Interviewer: The target is the Trm112p-like protein from Mesangiospermae.
Target sequence: MRLFTHNMLSSNIKGVSNGFPLRIEVEQVLEKQVDFNPDFVKNLFPKLEWKALVDGARTLGYAELPEEADSSMLESEEFLRKVHHALLELHLEEGALTCPETGRKFPVTKGIPNMLLHEDEV
Starting minibinder: QKNKKKKLLKRLIRFLRFIIEEEYENEEEDLAAVFQNAFNLARTFGVNRGFVRALREIIEEYEDKEELFRKLKKFYKKLKKVAKQ

The predicted pose of the binder on its target:
Amino acid sequence: MRLFTHNMLSSNIKGVSNGFPLRIEVEQVLEKQVDFNPDFVKNLFPKLEWKALVDGARTLGYAELPEEADSSMLESEEFLRKVHHALLELHLEEGALTCPETGRKFPVTKGIPNMLLHEDEV
Amino acid sequence: QKNKKKKLLKRLIRFLRFIIEEEYENEEEDLAAVFQNAFNLARTFGVNRGFVRALREIIEEYEDKEELFRKLKKFYKKLKKVAKQ
């Protein structure tokens, strides 16, 4: 699982009022190179929950993102490359995503979260 | 709450559109997780149980990421229809 996806996922368990961000439990992180696409990063930036990305990146071992960011920073290739690395090149390969409200664990196996809820959980 | 869940589902569909229509390779893992989240929300709006079961089987039994991506694209049209209802 990449932080790009983590930024969009929430716990949708019945009765949960704030299921975002999911807590990350790390068993294995891999780094995989992805071709840099600055336009992708620029177009995605306004859709990101920035704090969740920074906190998630630190959890995965990457601490170079600024605590705060705005659209003026998109002119910096250095900034875009850092965002690209955090979003797309860090993989939670084994671990779990955890509902911040209920503690419900969603296992991550081979980089894939199992987020499906049973009928009685929605 | 039904309106809140619909807004969240529409947000996830805009994200799926971004991944699928921009043809961003290496997103199959992310796509699967986003579809699962979207289907949890869509159950409120009458998504057929057969589609949920088929999605679960695809996610749990796929052999490679390209196969996963092709199979998941079929569910995208269904989610868009549900979100517009």

Designer: Every structure and every outcome here is a prediction model's reading of the interface, not a laboratory measurement.

Interviewer: Take A33Q first, in helix 2 of the binder. How does that mutant compare with the starting design?

Designer: It is predicted to be deleterious, so the starting design remains the reference. A33 is a small nonpolar residue resting against the target's L9 and P113. For Q33 the model settles on no reliable placement, so there are no new contacts to read. A likely reason is that a polar amide suits those two nonpolar neighbours poorly.

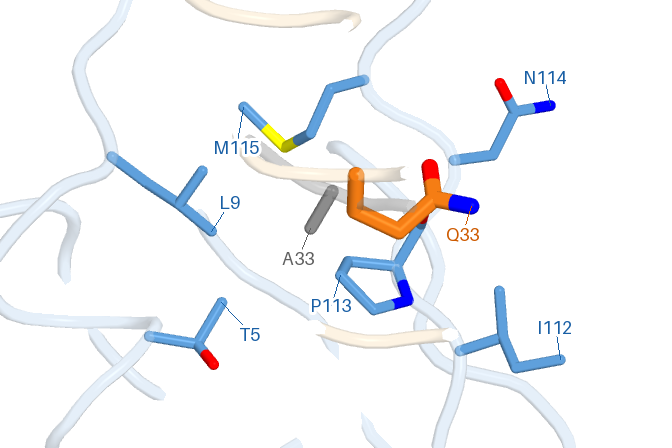
A33Q, with the old side chain in gray, the new one in orange and the target's T5, L9, I112, P113, N114 and M115 in blue. In every panel, a dashed line is a polar contact in that particular model; some don't hold up in repeat predictions, and the text doesn't count them.

Interviewer: And A33L/Q36L, two substitutions one helical turn apart?

Designer: Predicted binding is unchanged, and neither substitution is kept. L33 still reaches P113 but trades L9 for T5. Q36 starts with side-chain hydrogen bonds to the backbone of P113, M115 and L116, while L36 only rests against L116. Perhaps the added nonpolar contact offsets the lost hydrogen bonds, but the pair can't be separated.

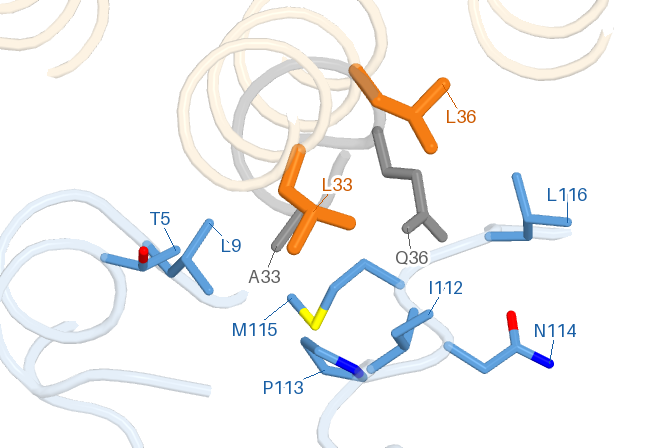
A33L/Q36L beside the target's T5, L9, I112, P113, N114, M115 and L116.

Interviewer: What if position 36 loses its side chain altogether, as Q36G?

Designer: The substitution is predicted to be neutral, and the reference stays as it is. G36 has no side chain to make those hydrogen bonds, and it only grazes M115 and L116. The salt bridge between the binder's E27 and the target's R2 disappears as well. The contacts suggest a loss that the outcome doesn't show, and nothing in them explains why.

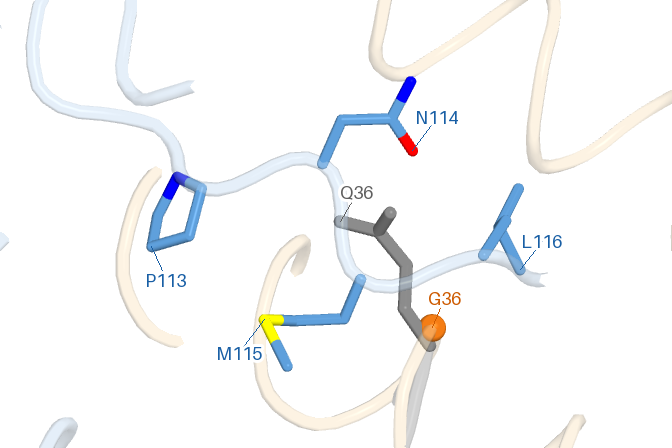
Q36G beside the target's P113, N114, M115 and L116.

Interviewer: Next is E27D/R43M, one substitution in the loop before helix 2 and one further along that helix.

Designer: Predicted affinity rises, and this mutant becomes the reference, carrying both D27 and M43. R43 hydrogen-bonds to the backbone of L117 and touches V122; M43 lies against L117, H118, E119 and V122. A flexible nonpolar side chain plausibly suits L117 and V122. Meanwhile D27 holds no lasting contact where E27 had its salt bridge with R2, and nearby E29 gains one with K32. The two substitutions arrive together, so neither can claim the gain.

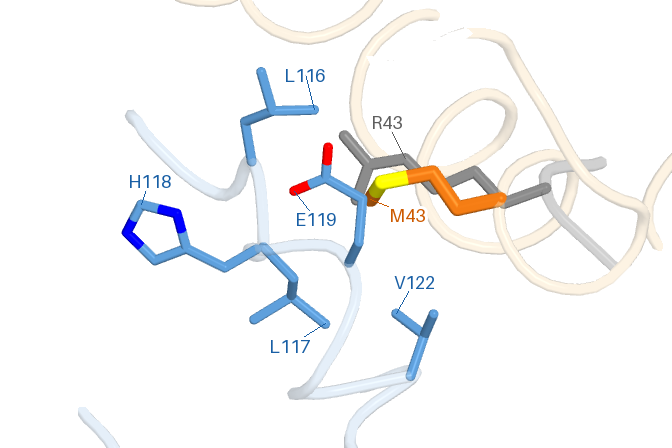
R43M, from the E27D/R43M mutant, beside the target's L116, L117, H118, E119 and V122.

Interviewer: N37 is in the middle of helix 2. What does N37D do?

Designer: It is expected to reduce affinity, so N37 stays. The listed contacts at this position are the same before and after: packing against L9, and hydrogen bonds to the backbone of S10 and to N12. What changes is charge, and a negative side chain may simply be less welcome here than a neutral amide. The contacts themselves don't account for the drop.

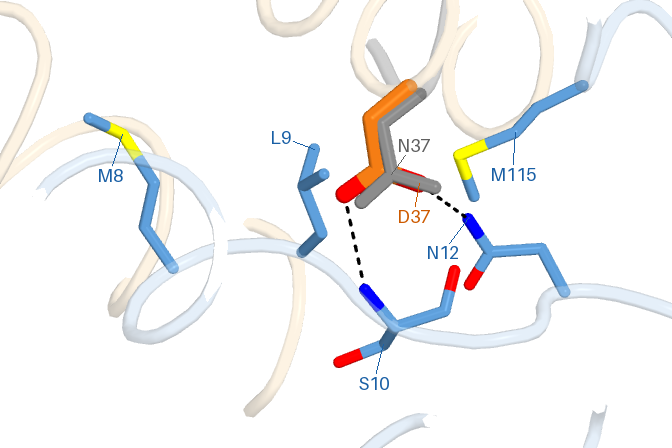
N37D beside the target's M8, L9, S10, N12 and M115.

Interviewer: How about V34I, also in helix 2?

Designer: Computed binding goes neither up nor down, and V34 is retained. Both side chains only brush T5 and L9. Adding one carbon to a nonpolar residue is a small change, which probably explains the flat result. Some contacts shift elsewhere, including the loss of E29's salt bridge with K32, without a visible net effect.

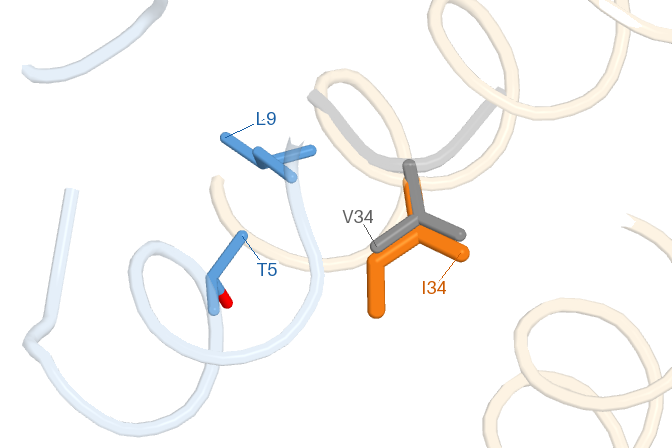
V34I beside the target's T5 and L9.

Interviewer: Then E29H/N37I, at the start and middle of helix 2.

Designer: Predicted binding is greatly reduced, and the reference is kept. E29 has a salt bridge with K32 and hydrogen bonds to H91 and the backbone of M1, although it also sits near the like-charged E93. N37 has its hydrogen bonds to S10 and N12. Neither new side chain gets a trustworthy placement. Isoleucine's side chain cannot hydrogen-bond, which may contribute, but the pair leaves the blame undivided.

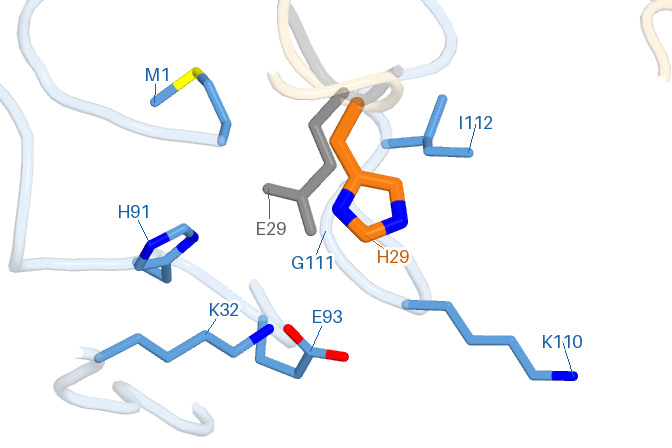
E29H, from the E29H/N37I mutant, beside the target's M1, K32, H91, E93, K110, G111 and I112.

Interviewer: Position 36 again, with the new methionine: Q36F/M43N.

Designer: Predicted affinity falls steeply, so Q36 and M43 both stay. The model can't place F36 or N43 with confidence. M43 had been lying along L117, H118, E119 and V122, and a short polar asparagine is probably a poor replacement beside L117 and V122. How much F36 adds to the damage is unknown.

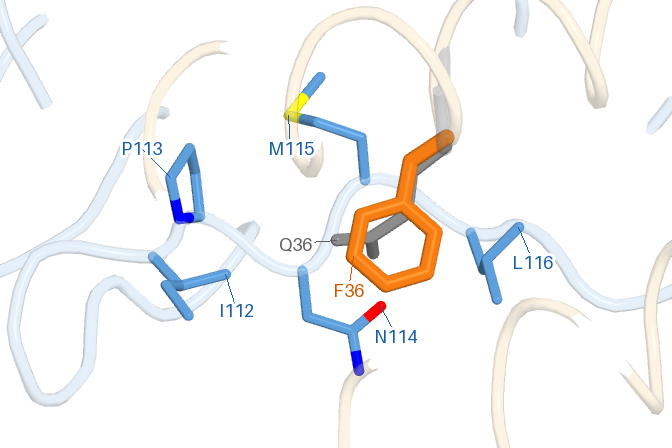
Q36F, from the Q36F/M43N mutant, beside the target's I112, P113, N114, M115 and L116.

Interviewer: What about N37W/L41E, both facing the N-terminal part of the target?

Designer: This mutant is predicted to be deleterious, and it is not carried forward. W37 packs against M8 and L9 but gives up the hydrogen bonds N37 makes to S10 and N12. L41 rests on N12, whereas E41 hydrogen-bonds to it. The bulky tryptophan may cost more in polar contacts than it returns in nonpolar ones. E29 also loses its contacts with M1, K32 and H91, and the two substitutions can't be told apart.

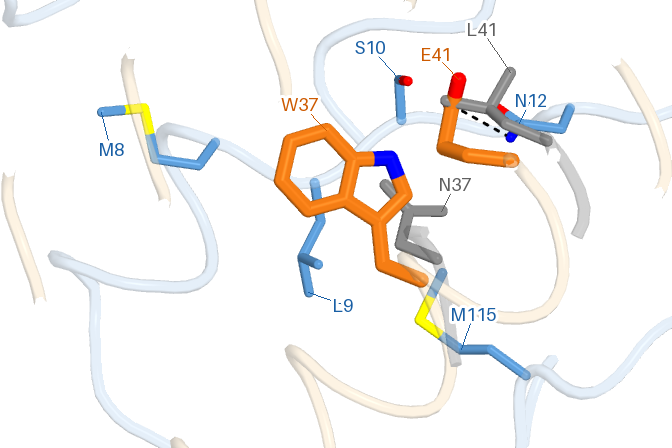
N37W/L41E beside the target's M8, L9, S10, N12 and M115.

Interviewer: V52L moves to helix 3, at the edge of the interface.

Designer: The substitution is predicted to be beneficial, and L52 joins D27 and M43 in the reference. Its own contacts are too slight to explain that: V52 grazes L116, and L52 grazes E119. Elsewhere, R11 gains hydrogen bonds to N7 and its backbone, and F15 reaches L44, while E29 loses its contacts with M1, K32 and H91. An indirect effect is possible, but the contacts don't settle it.

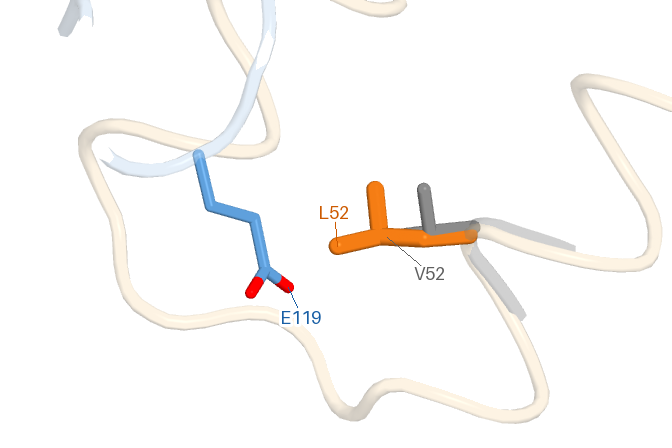
V52L beside the target's E119, with the old binder laid onto the new pose.

Interviewer: Position 37 once more, this time as N37Q.

Designer: It is expected to enhance affinity, and Q37 enters the reference. N37 packs on L9 and hydrogen-bonds to the backbone of S10; Q37 keeps L9 and hydrogen-bonds to S10 itself. The amide stays neutral and becomes one carbon longer, so the extra length is a reasonable guess at what helps.

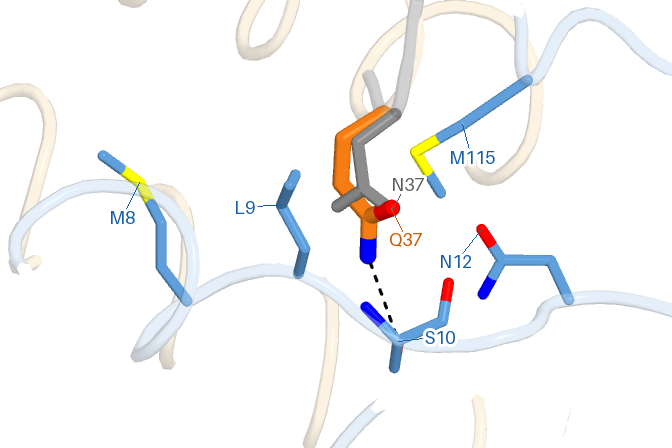
N37Q beside the target's M8, L9, S10, N12 and M115.

Interviewer: D30 sits near the start of helix 2. What happens with D30G?

Designer: Computed binding goes down sharply, so D30 stays. The aspartate forms a salt bridge with R2 and hydrogen-bonds to R2's backbone and to T5. G30 only skims T5. Losing the negative charge opposite R2 is the likely reason. R11's hydrogen bonds to N7 and its backbone also vanish in this mutant.

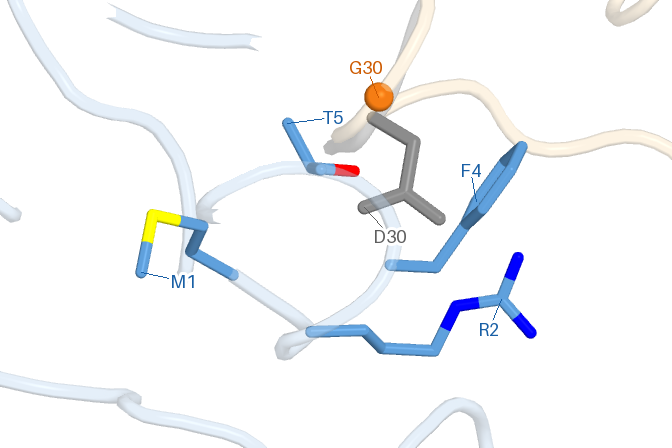
D30G beside the target's M1, R2, F4 and T5.

Interviewer: And Q36N, which keeps the amide but shortens it?

Designer: Predicted binding is much reduced, and Q36 is retained. N36 still hydrogen-bonds to the backbone of M115 and L116, but not to that of P113. The shorter reach may matter, yet the contacts look too similar to explain so large a drop, especially as Q36G is neutral in the starting design. Q37 also loses its hydrogen bond to S10.

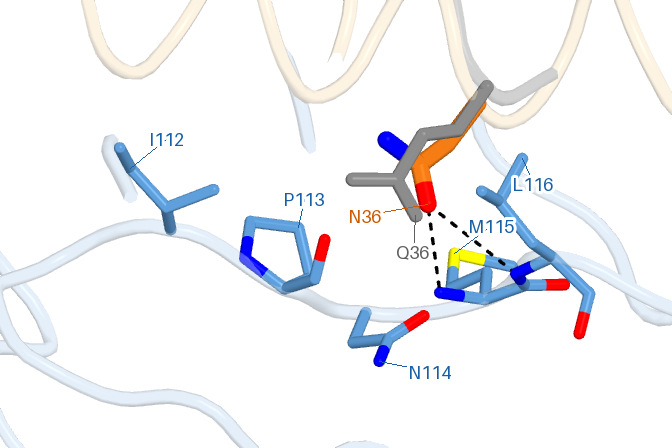
Q36N beside the target's I112, P113, N114, M115 and L116.

Interviewer: Y24 is in the loop between helices 1 and 2. What does Y24M bring?

Designer: A large predicted loss of affinity, so the tyrosine stays. Both side chains pack against F4 and F40, so the contact list is no help. The inference is that an aromatic ring suits two phenylalanines better than a flexible methionine does.

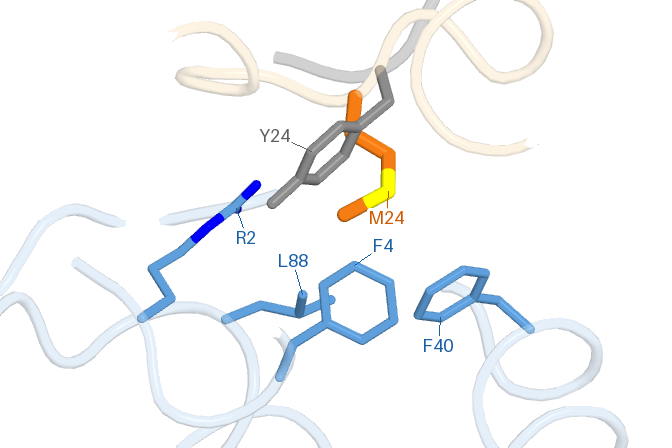
Y24M beside the target's R2, F4, F40 and L88, with the old binder laid onto the new pose.

Interviewer: R11K, in helix 1, keeps the positive charge.

Designer: Even so, it is predicted to be deleterious, and R11 remains. The arginine hydrogen-bonds to N7 and to the backbone of N7 and K47. K11 gives these up for a salt bridge with E49. Since both residues are positive, arginine's greater capacity for hydrogen bonding is the more plausible difference.

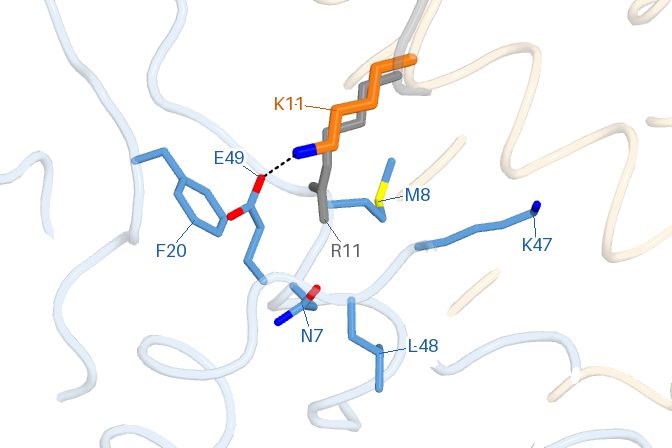
R11K beside the target's N7, M8, F20, K47, L48 and E49.

Interviewer: What of L8R/Q36G, which pairs a helix 1 substitution with the glycine from before?

Designer: This mutant is expected to reduce affinity severely, and neither substitution is kept. L8 packs on S10, while R8 just touches N12. G36 again loses the hydrogen bonds to P113, M115 and L116. Q36G alone is neutral in the starting design, so L8R may be a problem, but the reference has changed since then and the pair can't be resolved.

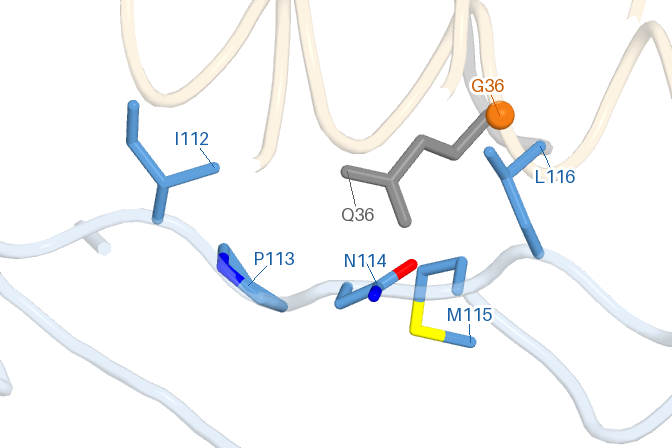
Q36G, from the L8R/Q36G mutant, beside the target's I112, P113, N114, M115 and L116.

Interviewer: F39 is on helix 2, against L116. How does F39N fare?

Designer: Predicted affinity drops by a wide margin, so F39 stays. N39 still touches L116, but it is smaller, polar and has no ring, which probably makes it a weaker partner for a leucine. F18 and Y24 also lose their contact with F4.

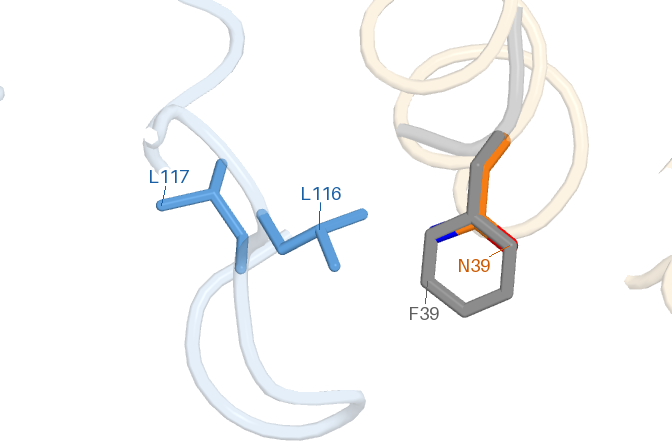
F39N beside the target's L116 and L117.

Interviewer: And F39L, which stays nonpolar?

Designer: It too is predicted to be strongly deleterious, and the reference keeps F39. L39 packs on L116 just as F39 does, so nonpolar character alone isn't enough. The phenylalanine's larger aromatic side chain seems to matter, though the contacts don't show how.

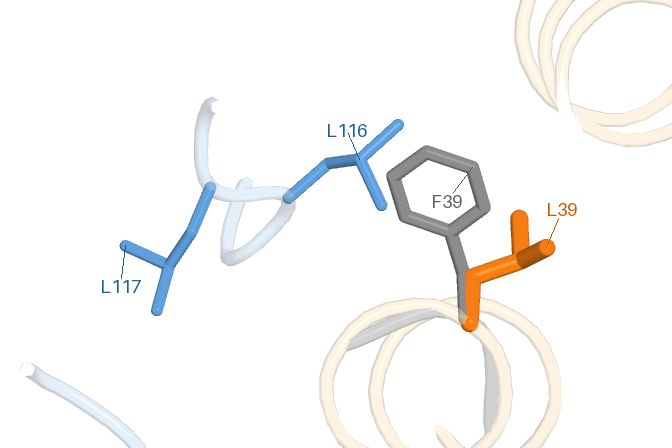
F39L beside the target's L116 and L117.

Interviewer: Which design is the overall best, then?

Designer: The N37Q mutant, which carries E27D, R43M, V52L and N37Q together. Its predicted binding is far better than the starting design's.
Final design: QKNKKKKLLKRLIRFLRFIIEEEYENDEEDLAAVFQQAFNLAMTFGVNRGFLRALREIIEEYEDKEELFRKLKKFYKKLKKVAKQ

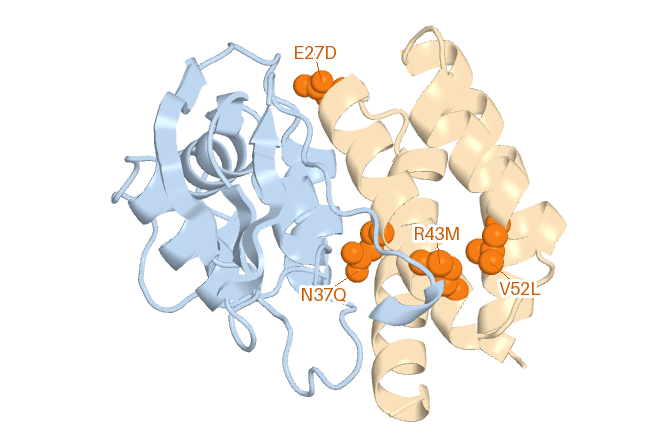
The whole final complex, with the target in pale blue, the binder in pale orange and the side chains that differ from the start as orange spheres.

Interviewer: So what does this target want from a binder?

Designer: The predictions favor a helix 2 with a different job at each position. Near its start, they favor a negative side chain at 30, facing R2 and T5. Position 37 favors a neutral amide, glutamine over asparagine; aspartate is worse, and tryptophan and isoleucine appear only in losing pairs. Phenylalanine is favored at 39, since both asparagine and leucine cost a great deal.

Interviewer: And the positions around those?

Designer: Aromatic Y24 is favored beside F4 and F40, and R11 over lysine near N7 and K47. A33 is best left nonpolar: glutamine hurts, while leucine is tolerated alongside Q36L. Methionine at 43 suits the stretch from L117 to V122, though it arrives with E27D. L52 helps for reasons the contacts don't reveal.

Interviewer: Where is the advice least certain?

Designer: At position 36. Glutamine is the safest choice, but glycine alone is neutral early on, asparagine is far worse later, and the other variants come in pairs. What the predictions most clearly advise against is removing the charge at 30, the ring at 24 or the phenylalanine at 39.